Mutating an antibody against an actinomycete carrier domain

The binder covered a patch formed by the target's N-terminal loop and a helical face near its C-terminus, rich in small side chains. The target was a carrier domain-containing protein from Actinomycetes, possibly one domain of a longer chain, and the binder was an antibody Fv. All structures and effects described here were computed from models of the interface, and none was measured.

Target sequence: MTEASWPERFEAVLRSLIPLLPADEPLAPDLKLQQAGLDSLATVNLLIELEDTFDITFPDEMLKASTVSTPAALWATLDGLIALSGDRSGRG

Starting antibody: VH: EVQLVESGGGLVQPGGSLRLSCAASGFTIEYSPMHWVRQAPGKGLEWVASIIPVAGLTSYADSVKGRFTISADTSKNTAYLQMNSLRAEDTAVYYCARAEYYYYGDSSGYRFYWGQGTLVTVSS VL: DIQMTQSPSSLSASVGDRVTITCRASQSIGNYLAWYQQKPGKAPKLLIYSASTLQSGVPSRFSGSRSGTDFTLTISSLQPEDFATYYCQQSKKIPLTFGQGTKVEIK

Predicted structure:
């Protein structure tokens, strides 16, 4: 059993928006997403997909370059928002 | 190798202020949830505040809202707790804690790493 | 808020005894449950995370289990260094909450 830094459904959404990353290459926590091919339109789609998947809304003040720069930053922000909403149904 | 070192505790009069520091090493605090948890003498553990530094996302226990401010300086890899309008009931050992996410199979949650604590005494 | 009800508040035991401590969550927390050991003047030490996963370096006499919202810490054969206070903690929802603690004392 391999320990992971984020739920599989987060990784699946993120990988769907960076299709040039090979499926067998690990998604590094510090991967610079823009350098991996996440352009402005894909970023918007990523955020919409994450809001849908985790049933949360990103506040405007959280939509900044630092929070969407790497998988670790994005997950840390998202997980914090989920914790404040108070429902982690165990789907992770 | 993960270490958290709290400092800034001491004796202060009611209504006074103190700033606690939590210097971290062995990981970057930028992406880690950081918490302050306190323990009054002879009592249990009480969560005080949390921050996710990269997002600036903060939360506070009701007992400290409006009086305490959690912050982080990622360039110094240090979290802070500014405590204002201190009361006798704020007397406690204050621990800094790092939450590490984990997921495998159906298991999920946090693994907490703790500092040694710093004592705050609020007394006339 | 999620309340953690821990029992007993204290117990007396002899070296070699099997010790069982329980926590009940006021609502479902899945496996977002940790157990800590705390000795006087020291920070809490993580024993069990994810309800049943033993932290690295913790002796195998410690174990955790879950049944619904009921969680159990078991020490299979109590050792002299195990006399301490034990806490459960949920991390599913902010505010993070702890059980009241269980003091394990020499009989």
């Amino acid at each position: 059993m391999t320990e992971a830094s984020w739920p599989e459904r987060f990784e699946a959404v993120l990988r769907s928006l960076i299709p040039l990353l090979p499926a067998d290459e690990p998604l590094a926590p510090d991967l610079k997403l823009q350098q991996a091919g996440l352009d402005s339109l894909a970023t918007v789609n990523l955020l919409i997909e994450l809001e849908d998947t985790f049933d949360i809304t990103f506040p405007d003040e959280m939509l900044k370059a630092s929070t969407v720069s790497t998988p670790a930053a994005l997950w840390a922000t998202l997980d914090g928002l989920i914790a404040l909403s108070g429902d982690r149904s165990g789907r992770g | 190798e993960v270490q958290l070192v709290e400092s800034g505790g001491g004796l202060v009069q009611p209504g006074g202020s103190l700033r606690l520091s939590c210097a971290a090493s062995g990981f970057t605090i930028e992406y880690s949830p950081m918490h302050w948890v306190r323990q009054a003498p002879g009592k249990g553990l009480e969560w005080v505040a949390s921050i996710i530094p990269v997002a600036g996302l903060t939360s506070y226990a009701d007992s400290v809202k409006g009086r305490f401010t959690i912050s982080a300086d990622t360039s110094k890899n240090t979290a802070y707790l500014q405590m204002n309008s201190l009361r006798a009931e704020d007397t406690a050992v204050y621990y800094c804690a790092r939450a590490e996410y984990y997921y495998y199979g159906d298991s999920s949650g946090y693994r907490f790493y703790w500092g040694q604590g710093t004592l705050v005494t609020v007394s006339s | 808020d999620i309340q953690m009800t821990q029992s007993p508040s204290s117990l007396s035991a002899s070296v070699g005894d099997r010790v069982t401590i329980t926590c009940r969550a006021s609502q479902s927390i899945g496996n977002y449950l940790a157990w800590y050991q705390q000795k006087p003047g020291k920070a809490p030490k993580l024993l069990i995370y994810s309800a049943s996963t033993l932290q690295s370096g913790v002796p195998s006499r410690f174990s955790g289990s879950r049944s619904g919202t009921d969680f159990t810490l078991t020490i299979s054969s109590l050792q002299p260094e195990d006399f301490a206070t034990y806490y459960c903690q949920q991390s599913k929802k902010i505010p993070l909450t702890f059980g009241q603690g269980t003091k394990v004392e020499i009989k």

Numbering runs sequentially along each chain, not by an antibody scheme. Antibody residues are labelled heavy or light, and all others belong to the target. Each design was compared with the parent sequence, meaning the best one found up to that point.

Design 1. Heavy Y101M, Y102R and R111W changed three positions in CDR-H3. Heavy Y101 had rested against S5 and W75, heavy Y102 had touched E3, and heavy R111 had formed a salt bridge with E3. Predicted affinity decreased. The model could not place the antibody reliably. Losing aromatic packing or the charge pair could have been responsible, but the effects could not be separated.

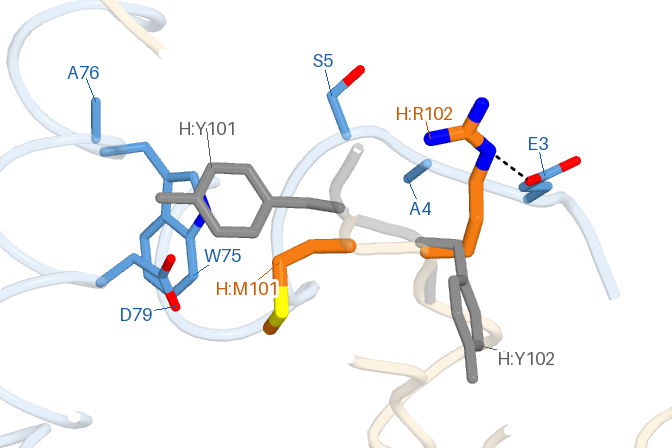
Heavy Y101M and Y102R near target E3, S5 and W75, with old side chains in gray, new ones in orange and target residues in blue. In every panel, a dashed line is a polar contact in that particular model; the description keeps to bonds found in a majority of the models.

Design 2. Heavy Y104Q replaced a tyrosine that lay along M1, T2 and E3, at the very start of the target. The result was a decrease in predicted affinity, with no dependable binding pose. A broad ring probably supported this loop better than a flexible, polar glutamine could.

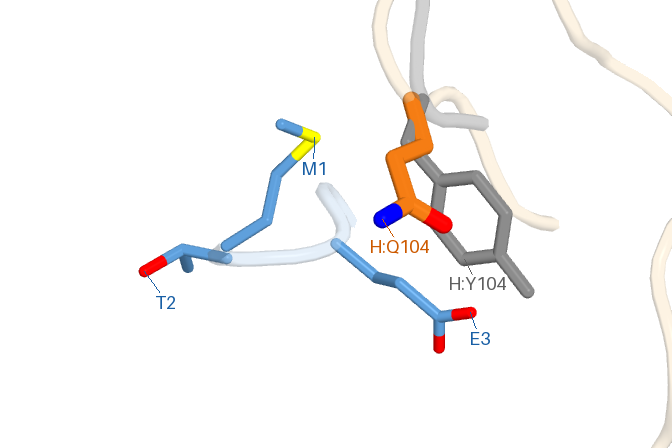
Heavy Y104Q beside target M1, T2 and E3.

Design 3. Heavy Y103G removed a CDR-H3 side chain that packed against P7, at a position whose backbone hydrogen-bonded to the backbone of A4. Predicted affinity fell, and the pose became uncertain. Glycine can still form that bond, but its flexibility and lack of a side chain may have left the loop poorly held.

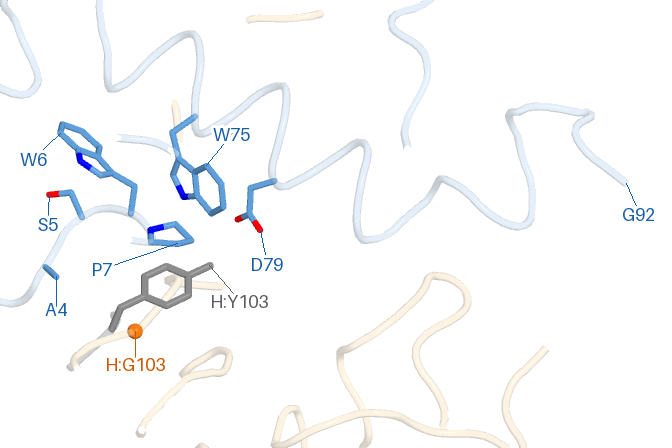
Heavy Y103G with target A4, S5, W6 and P7.

Design 4. Heavy P33H altered a CDR-H1 proline that had no consistent contact with the target. Predicted affinity increased, and this became the parent sequence. The histidine hydrogen-bonded to the backbone of A76 and packed against D79, while heavy A55 picked up a contact with M62. A longer side chain able to donate a hydrogen bond apparently reached a part of the helix that proline had left unused.

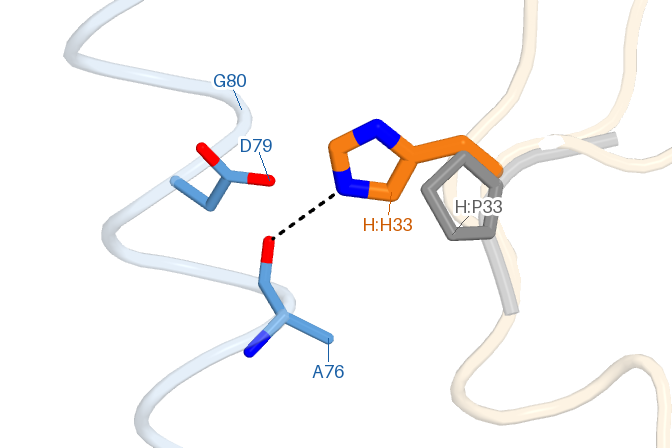
Heavy P33H facing target A76, D79 and G80.

Design 5. Heavy A55Y put a large ring in CDR-H2, where alanine had sat against M62 and T77. Predicted affinity decreased sharply. No reliable pose emerged, and the likeliest explanation was that tyrosine did not fit so close to the helical surface.

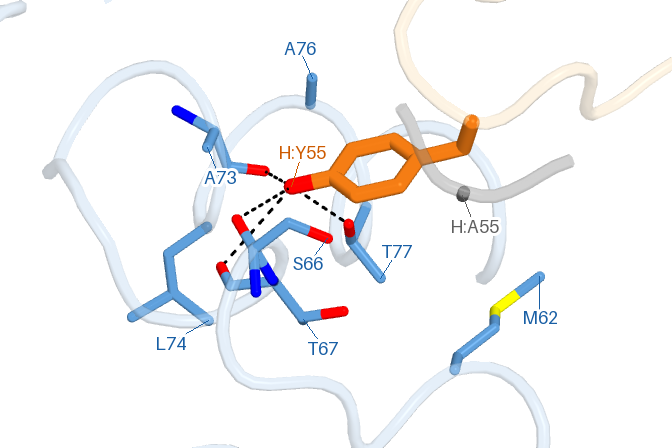
Heavy A55Y among target M62, S66, A73 and T77.

Design 6. Heavy I52K, Y101N and Y104R were made together. The CDR-H2 isoleucine had covered A76 and G80, heavy Y101 now spanned S5, W6, P7, W75 and D79, and heavy Y104 lay on M1 to E3. A large decrease in predicted affinity followed, and the model settled on no trustworthy arrangement. Each mutation swapped a packing residue for a polar or charged one, so any of them may have contributed.

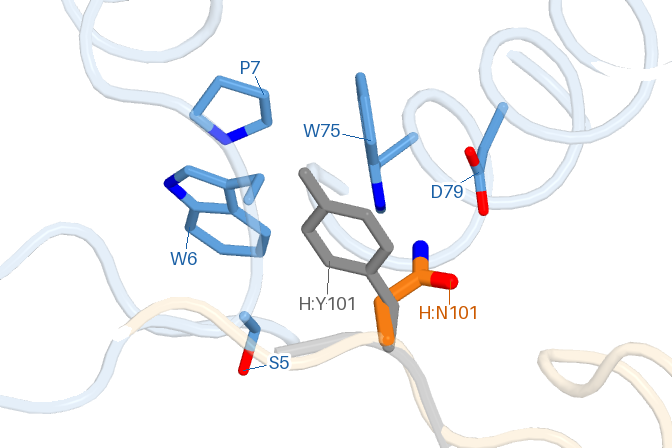
Heavy Y101N, laid onto the parent's pose, near target S5, W6, P7, W75 and D79.

Design 7. Heavy Y101R alone replaced the ring lying against S5, W6, P7, W75 and D79. Predicted affinity went down, leaving the pose in doubt. Although arginine could in principle pair with D79, the proline and tryptophans of this site seemed to suit a flat aromatic group better.

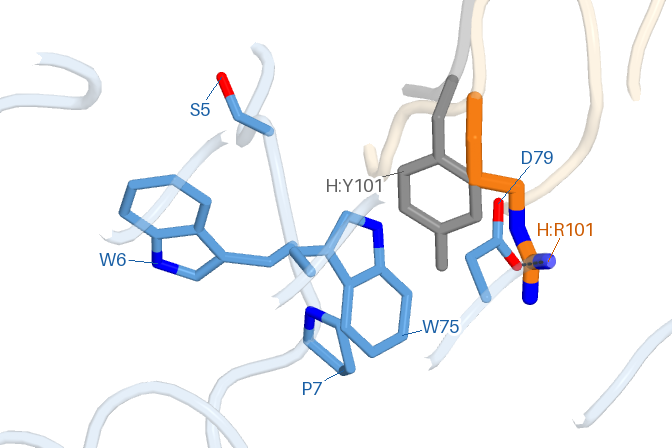
Heavy Y101R with target S5, W6, P7, W75 and D79.

Design 8. Heavy Y31F, A55P and Y102S changed a CDR-H1 tyrosine on A72 and A73, the alanine on M62 and T77, and the tyrosine on E3. Predicted affinity was essentially unchanged, and the parent sequence was kept. Phenylalanine extended to A76, proline kept the alanine's contacts, and serine hydrogen-bonded to E3. Meanwhile heavy H33 lost its bond to A76 and heavy Y101 lost touch with D79, so gains and losses may have cancelled.

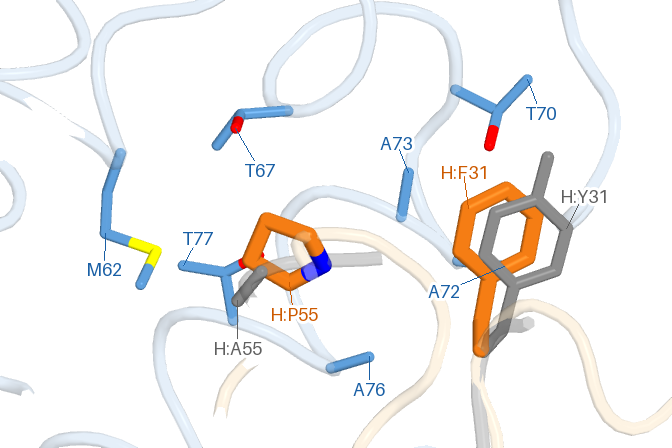
Heavy Y31F and A55P near target M62, A72, A73, A76 and T77.

Design 9. Light N31S shortened a CDR-L1 residue that made no lasting contact with the target. Predicted affinity rose, and the mutation was carried forward. Serine made no lasting contact either, so the contacts did not explain the gain.

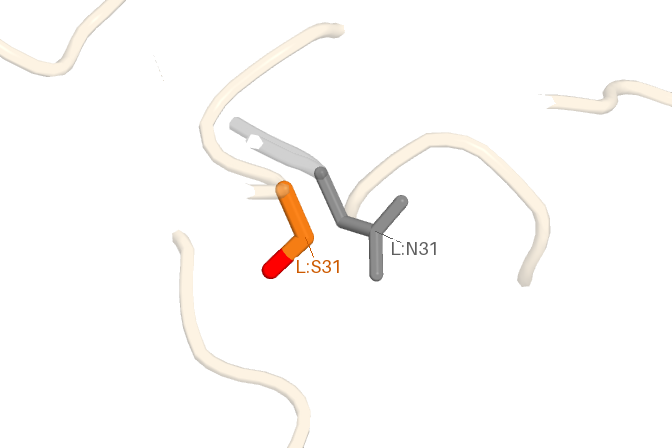
Light N31S, with no target residue close enough to draw.

Design 10. Heavy Y101N and Y104P were combined with light P95E. Heavy Y101 had packed against S5, W6, P7 and W75, and heavy Y104 against M1 and T2, while the CDR-L3 proline had no regular partner. Predicted affinity dropped steeply. The antibody shifted, with the asparagine hydrogen-bonding to W75 and D79 and the glutamate forming a salt bridge with R91. However, neither new heavy residue held the N-terminal loop, and the added polar contacts probably could not repay that lost packing.

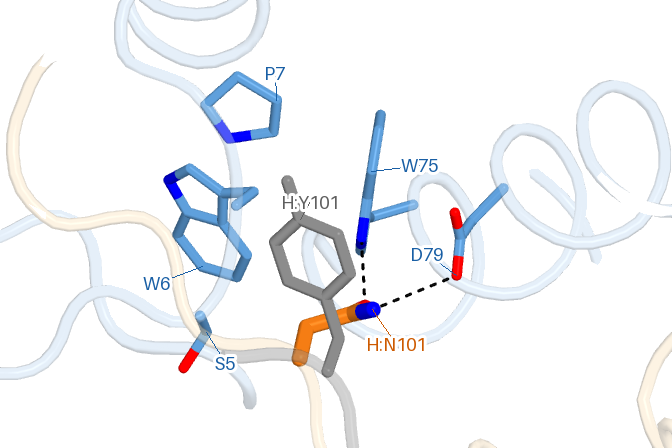
Heavy Y101N near target S5, W6, P7, W75 and D79.

Design 11. Heavy I52T placed a smaller, more polar side chain where isoleucine had covered A76 and G80. This increased predicted affinity and gave a new parent sequence. Threonine touched only A76, but its neighbors adjusted. Heavy H33 packed on A76 and traded its hydrogen bond with that residue's backbone for one with D79, and heavy L57 reached L81. Trimming the side chain may have let both loops settle against the helix.

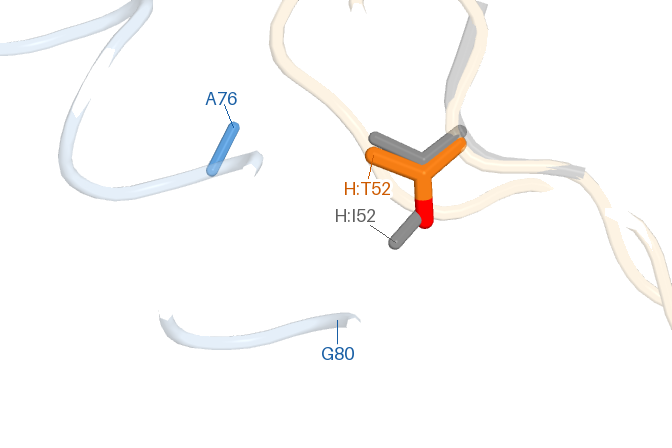
Heavy I52T opposite target A76 and G80.

Design 12. Heavy Y31T, Y101W and Y102L replaced three tyrosines: the first on A72 and A73, the second on S5, W6, P7, W75 and D79, and the third on E3. Predicted affinity increased, and all three mutations entered the parent sequence. Each new residue kept its predecessor's partners. Light K93 gained contact with G86, while heavy Y103 gave up packing on A4, P7 and E8. Tryptophan's larger ring may have filled its site better, but no mutation could be credited individually.

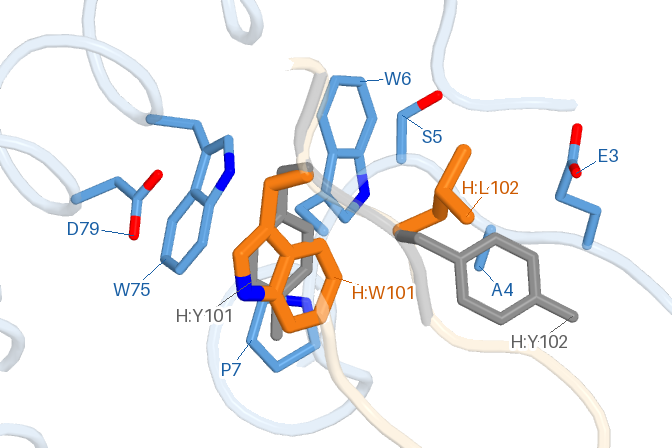
Heavy Y101W and Y102L with target E3, S5, W6, P7, W75 and D79.

Design 13. Heavy L102F restored an aromatic ring where leucine touched E3. Predicted affinity came out lower. Phenylalanine still touched E3, but heavy W101 left S5, W6 and P7 and met R88, while heavy Y103 moved onto S5 and W6. With tryptophan next door, the ring seemed to disturb the way CDR-H3 sat on the target.

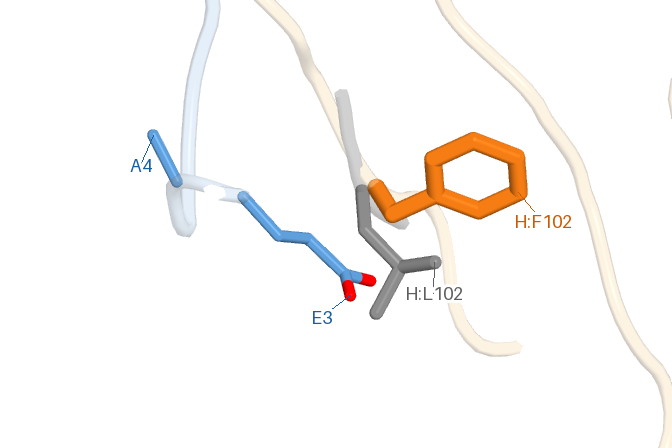
Heavy L102F beside target E3 and A4.

Design 14. Heavy V54W enlarged a CDR-H2 residue that rested on S66 and A73. The mutation decreased predicted affinity. Tryptophan kept both partners and added S69, and light K93 exchanged its contact with G86 for hydrogen bonds to I82 and S85. The contacts gave no clear reason for the decline, though extra bulk may have changed how the antibody was seated.

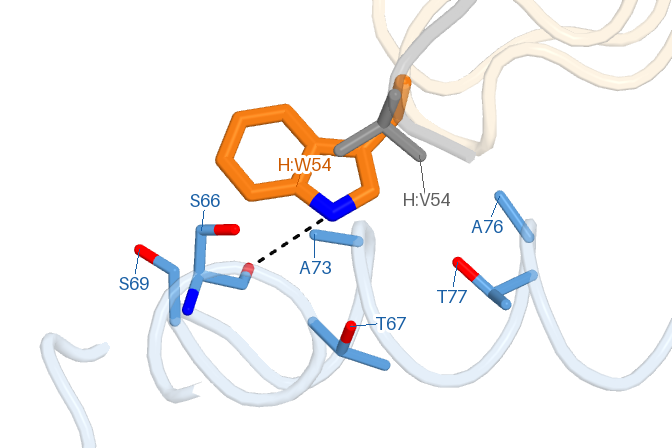
Heavy V54W near target S66, S69 and A73.

Design 15. Heavy V54L and Y103A were joined by light Q27W. The valine had touched S66 and A73, the tyrosine had shared a backbone hydrogen bond with A4, and the CDR-L1 glutamine had no stable contact. Predicted affinity declined. Leucine and alanine preserved those interactions, tryptophan found no steady partner, and light K93 gained a bond to the S85 backbone. The cause was unclear, although enlarging heavy 54 and shrinking heavy 103 had each been unfavorable before.

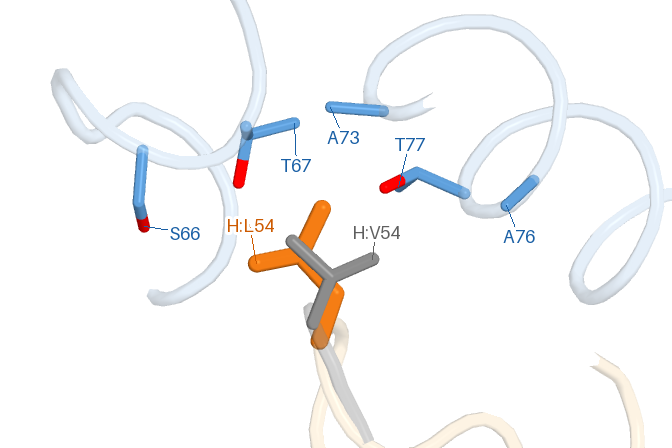
Heavy V54L near target S66 and A73.

Design 16. Heavy R111Y exchanged the arginine paired with E3 for a neutral aromatic residue. There was a large decrease in predicted affinity. Tyrosine made no sustained contact, and heavy W101 lost S5, W6 and P7 as heavy Y103 moved onto A4, S5 and W6. The salt bridge had probably helped to hold the N-terminal loop in register with CDR-H3, which would also fit design 1.

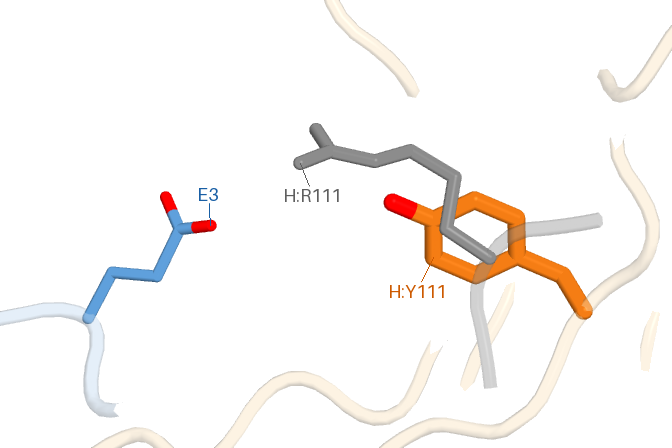
Heavy R111Y and target E3.

Design 17. Heavy T31Y, W101G and Y103D changed the threonine on A72 and A73, the tryptophan spanning S5 to P7, W75 and D79, and the tyrosine bonded to the A4 backbone. Predicted affinity fell a long way. The pose moved, the new tyrosine touched only A73, and glycine and aspartate merely grazed S5. Heavy L102 lost E3, and heavy Y104 lost M1 and E3. Removing both CDR-H3 rings likely released the N-terminal loop, with the aspartate's charge a possible further cost near this acidic surface.

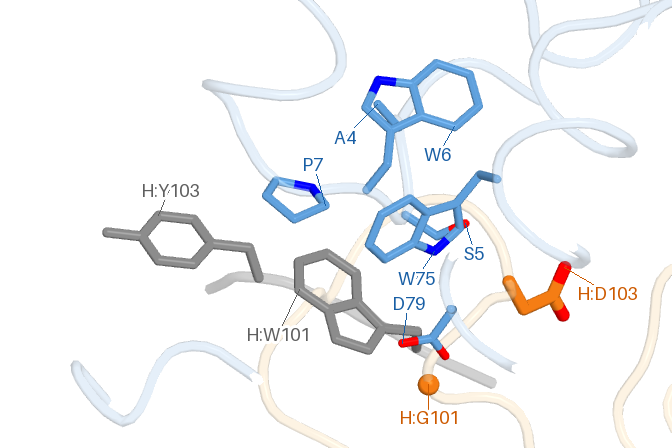
Heavy W101G and Y103D near target A4, S5, W6, P7, W75 and D79.

The best sequence overall was design 12, which carried heavy Y31T, P33H, I52T, Y101W and Y102L, plus light N31S. Its predicted affinity was far higher than that of the starting antibody, and its interface was modelled with confidence.

Final antibody: VH: EVQLVESGGGLVQPGGSLRLSCAASGFTIETSHMHWVRQAPGKGLEWVASITPVAGLTSYADSVKGRFTISADTSKNTAYLQMNSLRAEDTAVYYCARAEWLYYGDSSGYRFYWGQGTLVTVSS VL: DIQMTQSPSSLSASVGDRVTITCRASQSIGSYLAWYQQKPGKAPKLLIYSASTLQSGVPSRFSGSRSGTDFTLTISSLQPEDFATYYCQQSKKIPLTFGQGTKVEIK

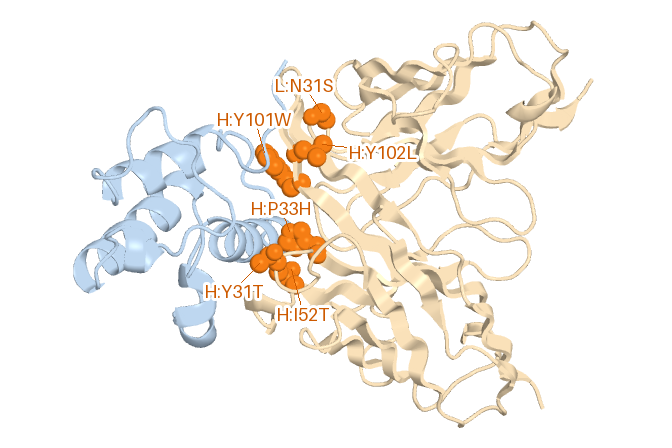
The final complex, with the target in pale blue, the antibody in pale orange and side chains that differ from the start as orange spheres.

Along the target's N-terminal loop, the predictions favored aromatic packing supported by a charge pair. That meant tryptophan or tyrosine at heavy 101, bridging S5 to P7 with W75 and D79, tyrosine at heavy 103 by A4, tyrosine at heavy 104 over M1 to E3, and arginine at heavy 111 for E3. Beside heavy W101, leucine did better than phenylalanine at heavy 102.

On the helical face, they favored histidine at heavy 33, hydrogen-bonding to D79 alongside heavy Y110, and compact residues in CDR-H2: threonine at heavy 52, valine at heavy 54 and alanine at heavy 55. Heavy T31, heavy L57, light K93 and light I94 completed the modelled interface, while serine at light 31 was preferred for no visible reason. The changes to avoid were added bulk at heavy 54 or 55, loss of the positive charge at heavy 111, and replacement of the rings at heavy 101, 103 or 104 with small, polar or charged residues.